User: How does this 93-residue minibinder sit on its target, an AsnC family transcriptional regulator?

Target: MLDDTDRRILRQFQAAPDLPGAELAERAGVTASTLARRLAAMREKGVLRGTRGVIHWPALGYELEVSLRVTLDKTAPRAFDEFIDAARKVPEVIEIQTFLGSIDVRLAVIARDLAHYQQLYRGQILPLPHISDIEALMHVALVRSDETVPL

Starting binder: GRKQRLSIPIEISGADEETKDKTKEVLNFAYNMFLDLIPEDDKKKKKKLKKQKDKAMKKVDKLEEEDLPENDVEGEGGTFTLRAFTIELEKKQ

In silico complex, binder last:
Amino acid sequence: MLDDTDRRILRQFQAAPDLPGAELAERAGVTASTLARRLAAMREKGVLRGTRGVIHWPALGYELEVSLRVTLDKTAPRAFDEFIDAARKVPEVIEIQTFLGSIDVRLAVIARDLAHYQQLYRGQILPLPHISDIEALMHVALVRSDETVPL
Amino acid sequence: GRKQRLSIPIEISGADEETKDKTKEVLNFAYNMFLDLIPEDDKKKKKKLKKQKDKAMKKVDKLEEEDLPENDVEGEGGTFTLRAFTIELEKKQ
């Protein structure tokens, strides 16, 4: 069970995981040795499962990200589980969120370009089980208003 | 049933010519993507989709800055959501 010290450490770690250990310790109100010991214990217990690199996908050739909003046919008793399990097998699905409401699941999907997205949509997304409604929100960015360098 | 509803709303944040050109490119892509999903012999669905495209293109041509909603989010410019394409297909098992 996490105590108050562990929670303070996790708040600082989550907010700024790249800070040097001494600075994290200072912000959490603990010594550097306490920080190190508590983090190691949390990793050992599986509370802190790791850190994740955030990758700039365009550098890998992924120029497109699409938000898919999915409503499932919930008359199937395992609709959520079966959909999520299948969606996790699609490498280009980088995020899966579940909701209570009119939308059941949101997927974040990356693709190299529009042609790749079309192939993904037809071949990988539409075959996912239990889809009753899917909405693929397409954004047209307003580049002009944000690219002008202010004085 | 086994019907599934597919839609592509397009969110538009400007009415300048560059944004309109990009929007038409996205509309044409979405049209072709949905056209590919319609069975080859279903001429009625294909004709309806073409009408949806033509209607959406005309709406983009007529879009003016005053048509964009104000105050959708305080301190931010508004966006217009164009619900250009909706089709209903039979899901194959």

Model: The binder's first strand pairs, backbone to backbone, with target residues S132 to V140, and binder R5 forms a salt bridge with target D133. Its first helix runs from target V140 across a target helix bearing Y117, Y121 and R122. All structures and outcomes here are predicted rather than measured.

User: What does R2->S do, in the opening loop?

Model: The candidate scores level with the starting design, which remains the baseline. Neither arginine nor serine keeps a steady hold on the target.

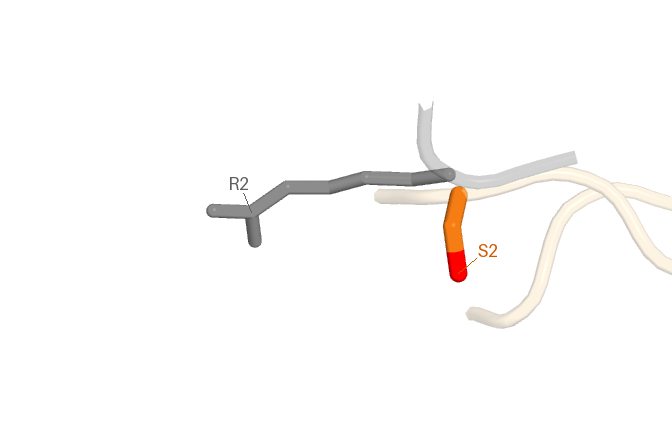
R2->S, old side chain gray and new orange, with no target residue (blue in close-ups) near enough to draw. These views use one predicted model apiece and draw its polar contacts as dashes; the text follows the consensus of the predictions, so the two can differ.

User: And P9->V, in the first strand?

Model: It outperforms the start in silico and becomes the baseline. Valine keeps proline's contacts with target E135, L137 and M138 and adds a backbone hydrogen bond to A136. Proline has no backbone NH to donate, so more complete strand pairing probably explains the gain, even though binder E11 and K91 lose hydrogen bonds.

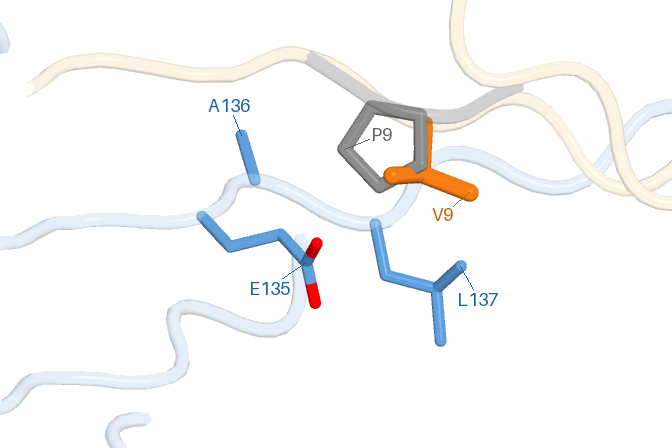
P9->V beside target E135, A136 and L137.

User: What about F29->M, in the first helix?

Model: The prediction is about the same, so F29 stays. The ring rests against target L114 and Q118, whereas methionine meets L114 and M138, apparently an even trade.

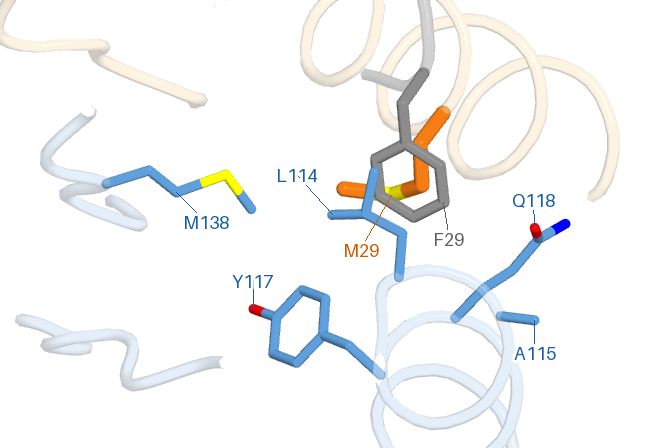
F29->M with target L114, Q118 and M138.

User: How does L37->H fare, further along that helix?

Model: It scores far below the baseline. Leucine nestles against target Y121, R122 and L126; histidine retains only L126, and binder F34 also loses target Y121. A rigid, polar ring seems poorly suited to this largely nonpolar patch.

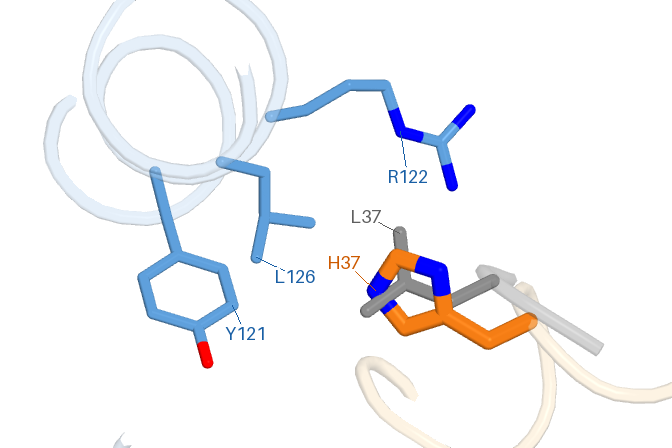
L37->H with target Y121, R122 and L126.

User: And Q4->M, early in the strand?

Model: This candidate is predicted to bind more tightly, so M4 joins V9 in the baseline. Glutamine only grazes target L126, I131 and S132, while methionine settles against I131. Its flexible, nonpolar chain is plausibly the better partner for isoleucine.

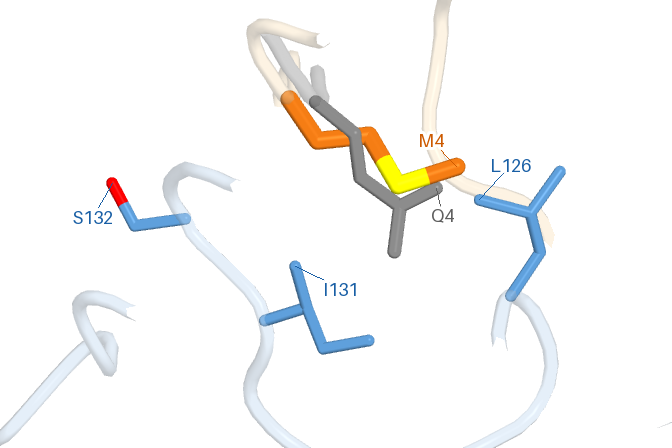
Q4->M near target L126, I131 and S132.

User: What happens with T19->M, in the helix?

Model: It ties with the baseline and is not kept. Threonine skims target V140 and L142; methionine lies against both and A141, and binder M4 gains target L126. The added contact brings no clear predicted benefit.

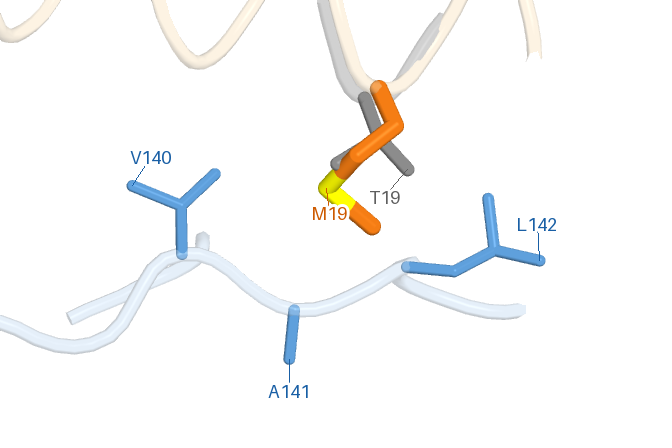
T19->M with target V140, A141 and L142.

User: And next door, E18->M?

Model: The model sees little difference, so E18 remains. Glutamate hardly reaches target L142, and methionine finds no lasting partner, suggesting a peripheral position.

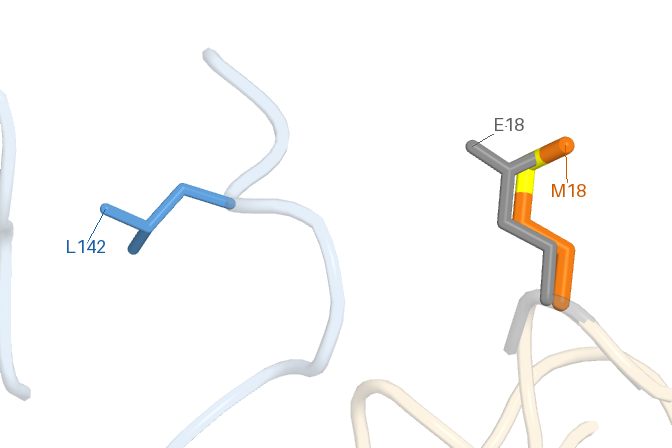
E18->M near target L142.

User: What does L6->F do in the strand?

Model: The candidate is predicted to bind far more weakly. Phenylalanine keeps leucine's contacts with target L126 and I134 and reaches Y121, but binder F34 and L37 both lose that tyrosine. The larger ring may wedge the binder's helix away from it.

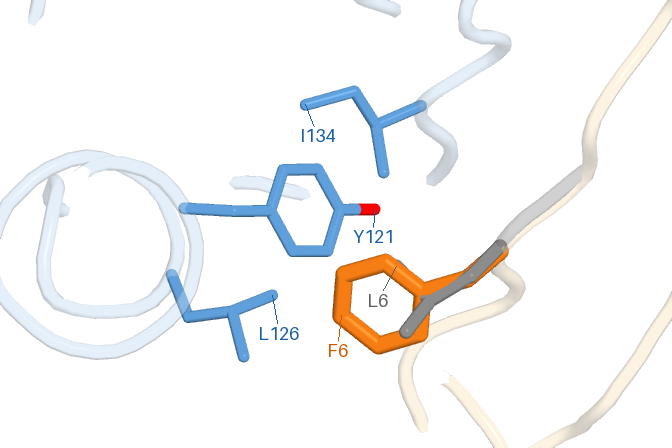
L6->F among target Y121, L126 and I134.

User: How about D16->V, in the loop before the helix?

Model: It scores on a par with the baseline, which stands. Aspartate just brushes target L142, and valine makes no stable contact, so the added hydrophobic surface appears unused.

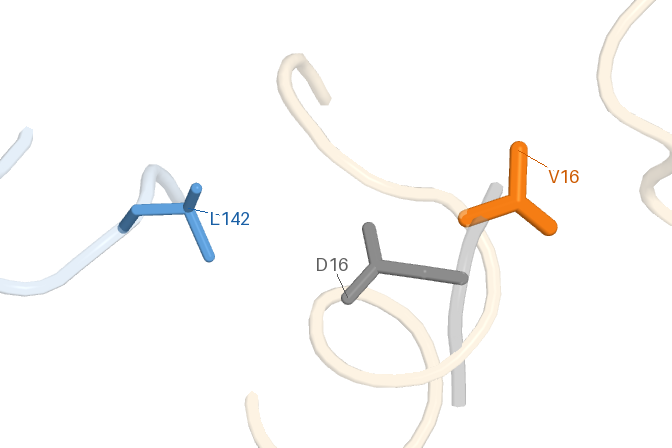
D16->V near target L142.

User: What if I10->S and E11->N in the strand come with F34->S in the helix?

Model: By the model, this candidate is far less likely to bind. In the baseline, I10 lies near target M138 and V140, E11 pairs with their backbone, and F34 leans on target Y121. The edited binder cannot be placed reliably, so its contacts are unknown. Replacing large hydrophobic residues with serine could undermine the fold or the interface, but no single edit can be blamed.

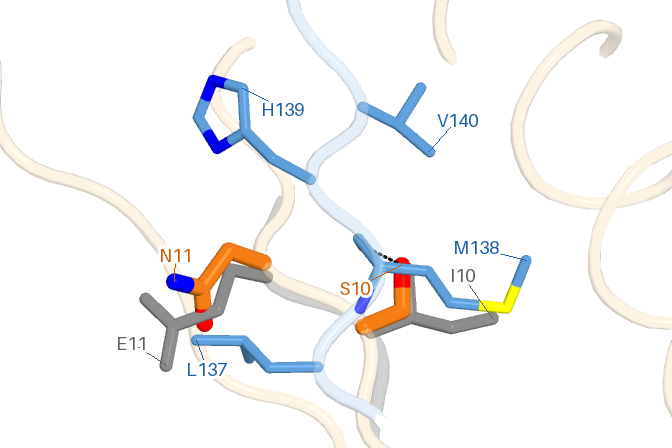
I10->S and E11->N with target L137 to V140.

User: And D16->A?

Model: The outcome is essentially unchanged, and D16 stays. Like valine, alanine gives up the faint touch on target L142, which evidently matters little.

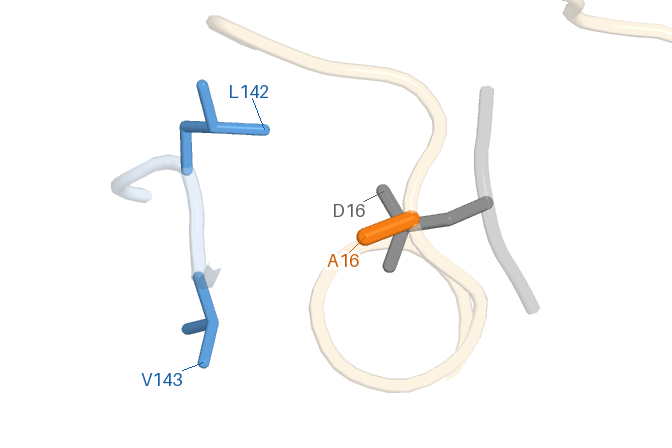
D16->A near target L142 and V143.

User: How does T19->I compare?

Model: It matches the baseline in silico and is set aside. Isoleucine only skims target V140. Binder M4 gains target L126 while binder S13 loses a hydrogen bond to the V140 backbone, changes that may offset each other.

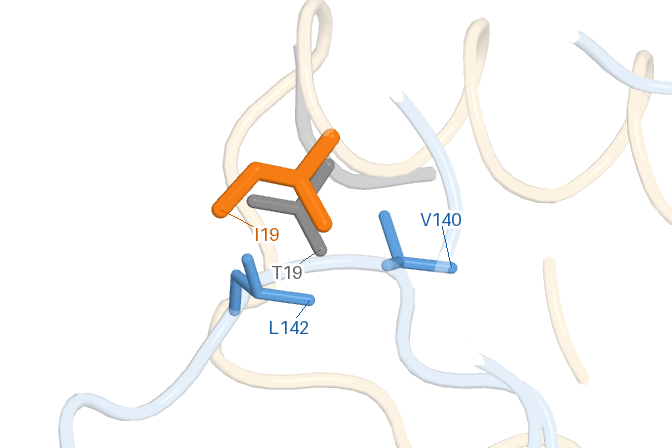
T19->I with target V140 and L142.

User: What about I8->V, in mid-strand?

Model: It scores about the same, leaving I8 in place. Both side chains make only glancing contact with target A136 and M138, and both are beta-branched residues that suit a strand.

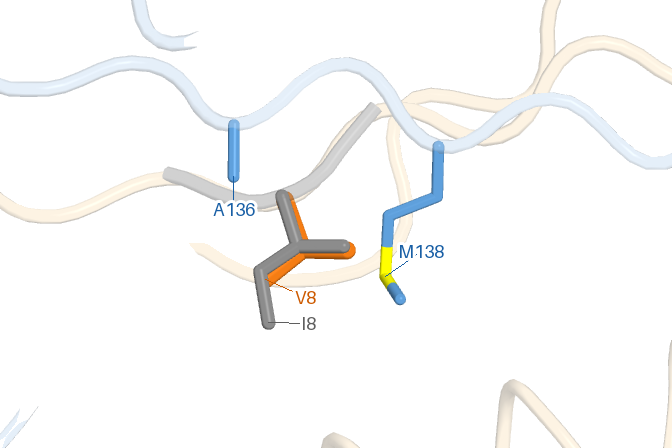
I8->V beside target A136 and M138.

User: And L6->E?

Model: The candidate is level with the baseline, so L6 is retained. Glutamate still lies against target L126 and I134 and adds a hydrogen bond to Y121, while binder M4 picks up target L126. Set against phenylalanine, this suggests that position 6 tolerates charge better than ring bulk.

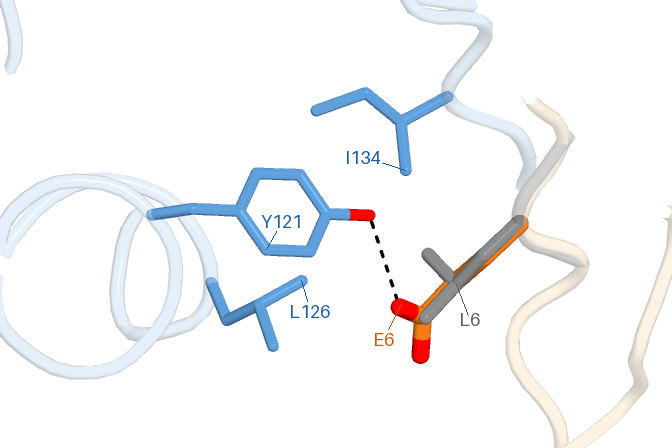
L6->E among target Y121, L126 and I134.

User: What comes of E18->M, T23->N and M33->F together in the helix?

Model: They underperform the baseline in silico. M18 has no steady contact, N23 loosens threonine's hold on target V140, and F33 meets target Y117, Q118 and Y121 as methionine does. Binder F29 gains target M138, but the strand loses packing against target E135, L137 and H139. Since E18->M alone is neutral, suspicion falls on the other two edits, without separating them.

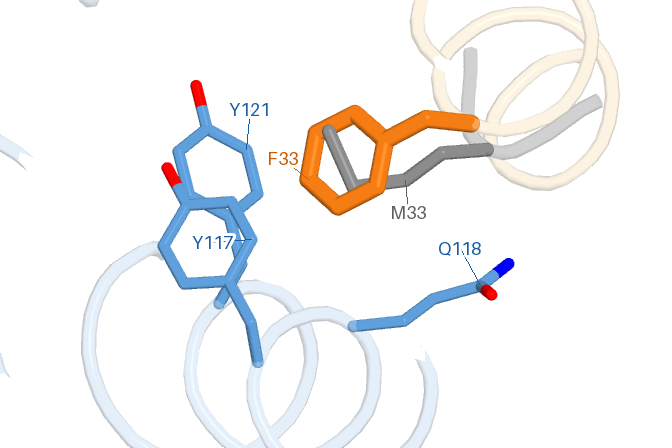
M33->F against target Y117, Q118 and Y121.

User: And K3->R and I10->V in the strand, with L37->F?

Model: This combination scores below the baseline. Position 3 stays marginal to target S132, as does position 10 to target M138 and V140. F37 keeps leucine's target partners Y121, R122 and L126, yet binder F34 loses Y121, as with L37->H. A ring at 37 may disturb that packing, though the edit is not isolated here.

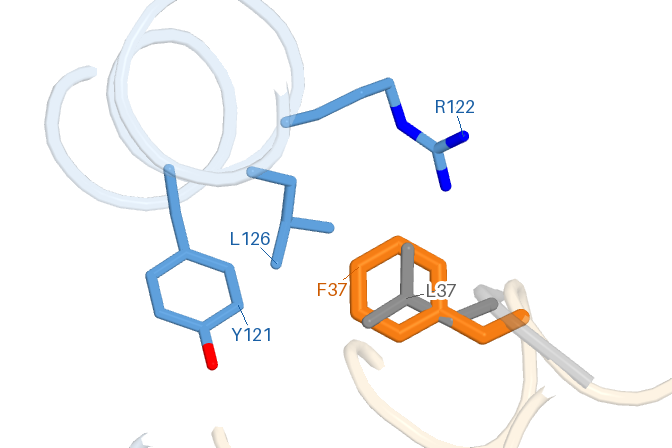
L37->F with target Y121, R122 and L126.

User: What does E11->Q do alone?

Model: It makes no appreciable difference in silico and is not adopted. Glutamine preserves the backbone pairing with target M138 and V140 and the contacts with L137 and H139, adding a hydrogen bond to H139. The negative charge seems dispensable.

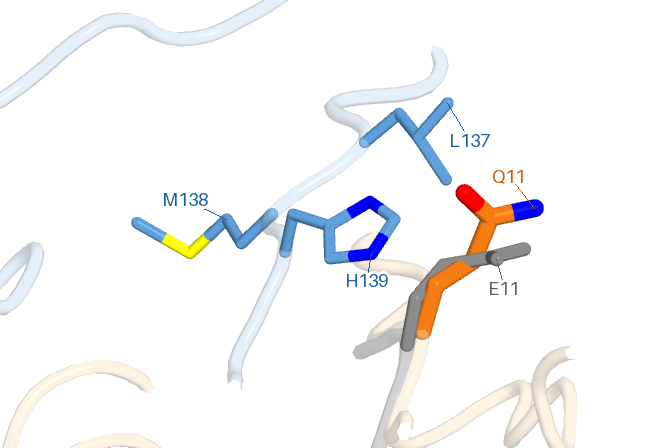
E11->Q beside target L137, M138 and H139.

User: How about E11->L, T19->M and T23->A together?

Model: The candidate is predicted to bind more tightly and becomes the baseline. L11 keeps the strand pairing and offers target L137 and H139 a nonpolar neighbour. M19 turns a light touch into packing against target V140 and A141, and the smaller A23 still meets V140, although binder S13 loses its hydrogen bond there. T19->M alone is neutral, so the gain presumably involves L11, A23 or their interplay with M19.

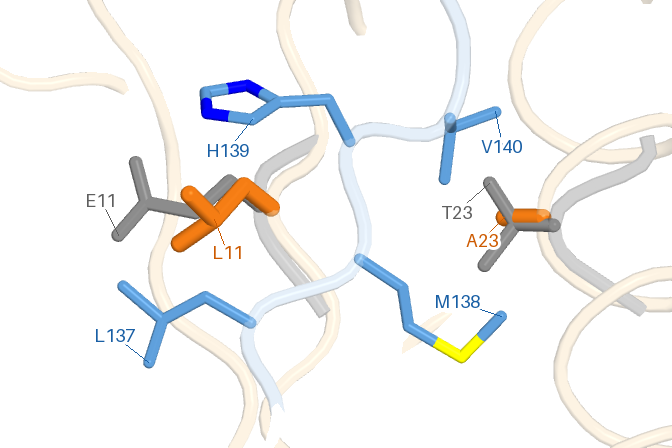
E11->L and T23->A with target L137 to V140.

User: Which design is best overall?

Model: That one, carrying Q4->M, P9->V, E11->L, T19->M and T23->A. It scores far above the start, with a confidently predicted interface.

Final binder: GRKMRLSIVILISGADEEMKDKAKEVLNFAYNMFLDLIPEDDKKKKKKLKKQKDKAMKKVDKLEEEDLPENDVEGEGGTFTLRAFTIELEKKQ

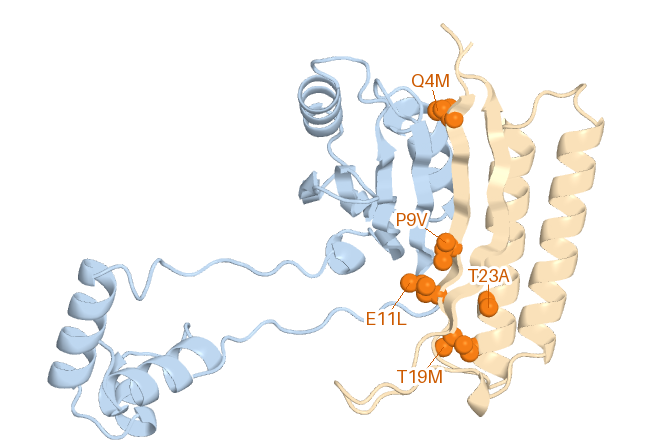
The final complex, target pale blue and binder pale orange, with the changed side chains as orange spheres.

User: So what does this target want from a binder?

Model: The predictions favor continuous strand pairing from binder positions 5, 7, 9 and 11 to target S132 through V140, with valine rather than proline at 9. They also favor methionine at 4 against target I131 and, as a set, nonpolar L11, M19 and small A23 around target L137 to A141.

On the binder's helix, hydrophobic F29, M33, F34 and L37 cover the target surface from L114 to L126. Salt bridges from binder R5 and D36 to target D133 and R122 flank the site, though no edit tests them.

The predictions disfavor rings at 6 or 37, which accompany loss of binder F34's contact with target Y121, and making 10, 11 and 34 small and polar together. Added hydrophobicity at peripheral positions 16 and 18 brings no expected gain.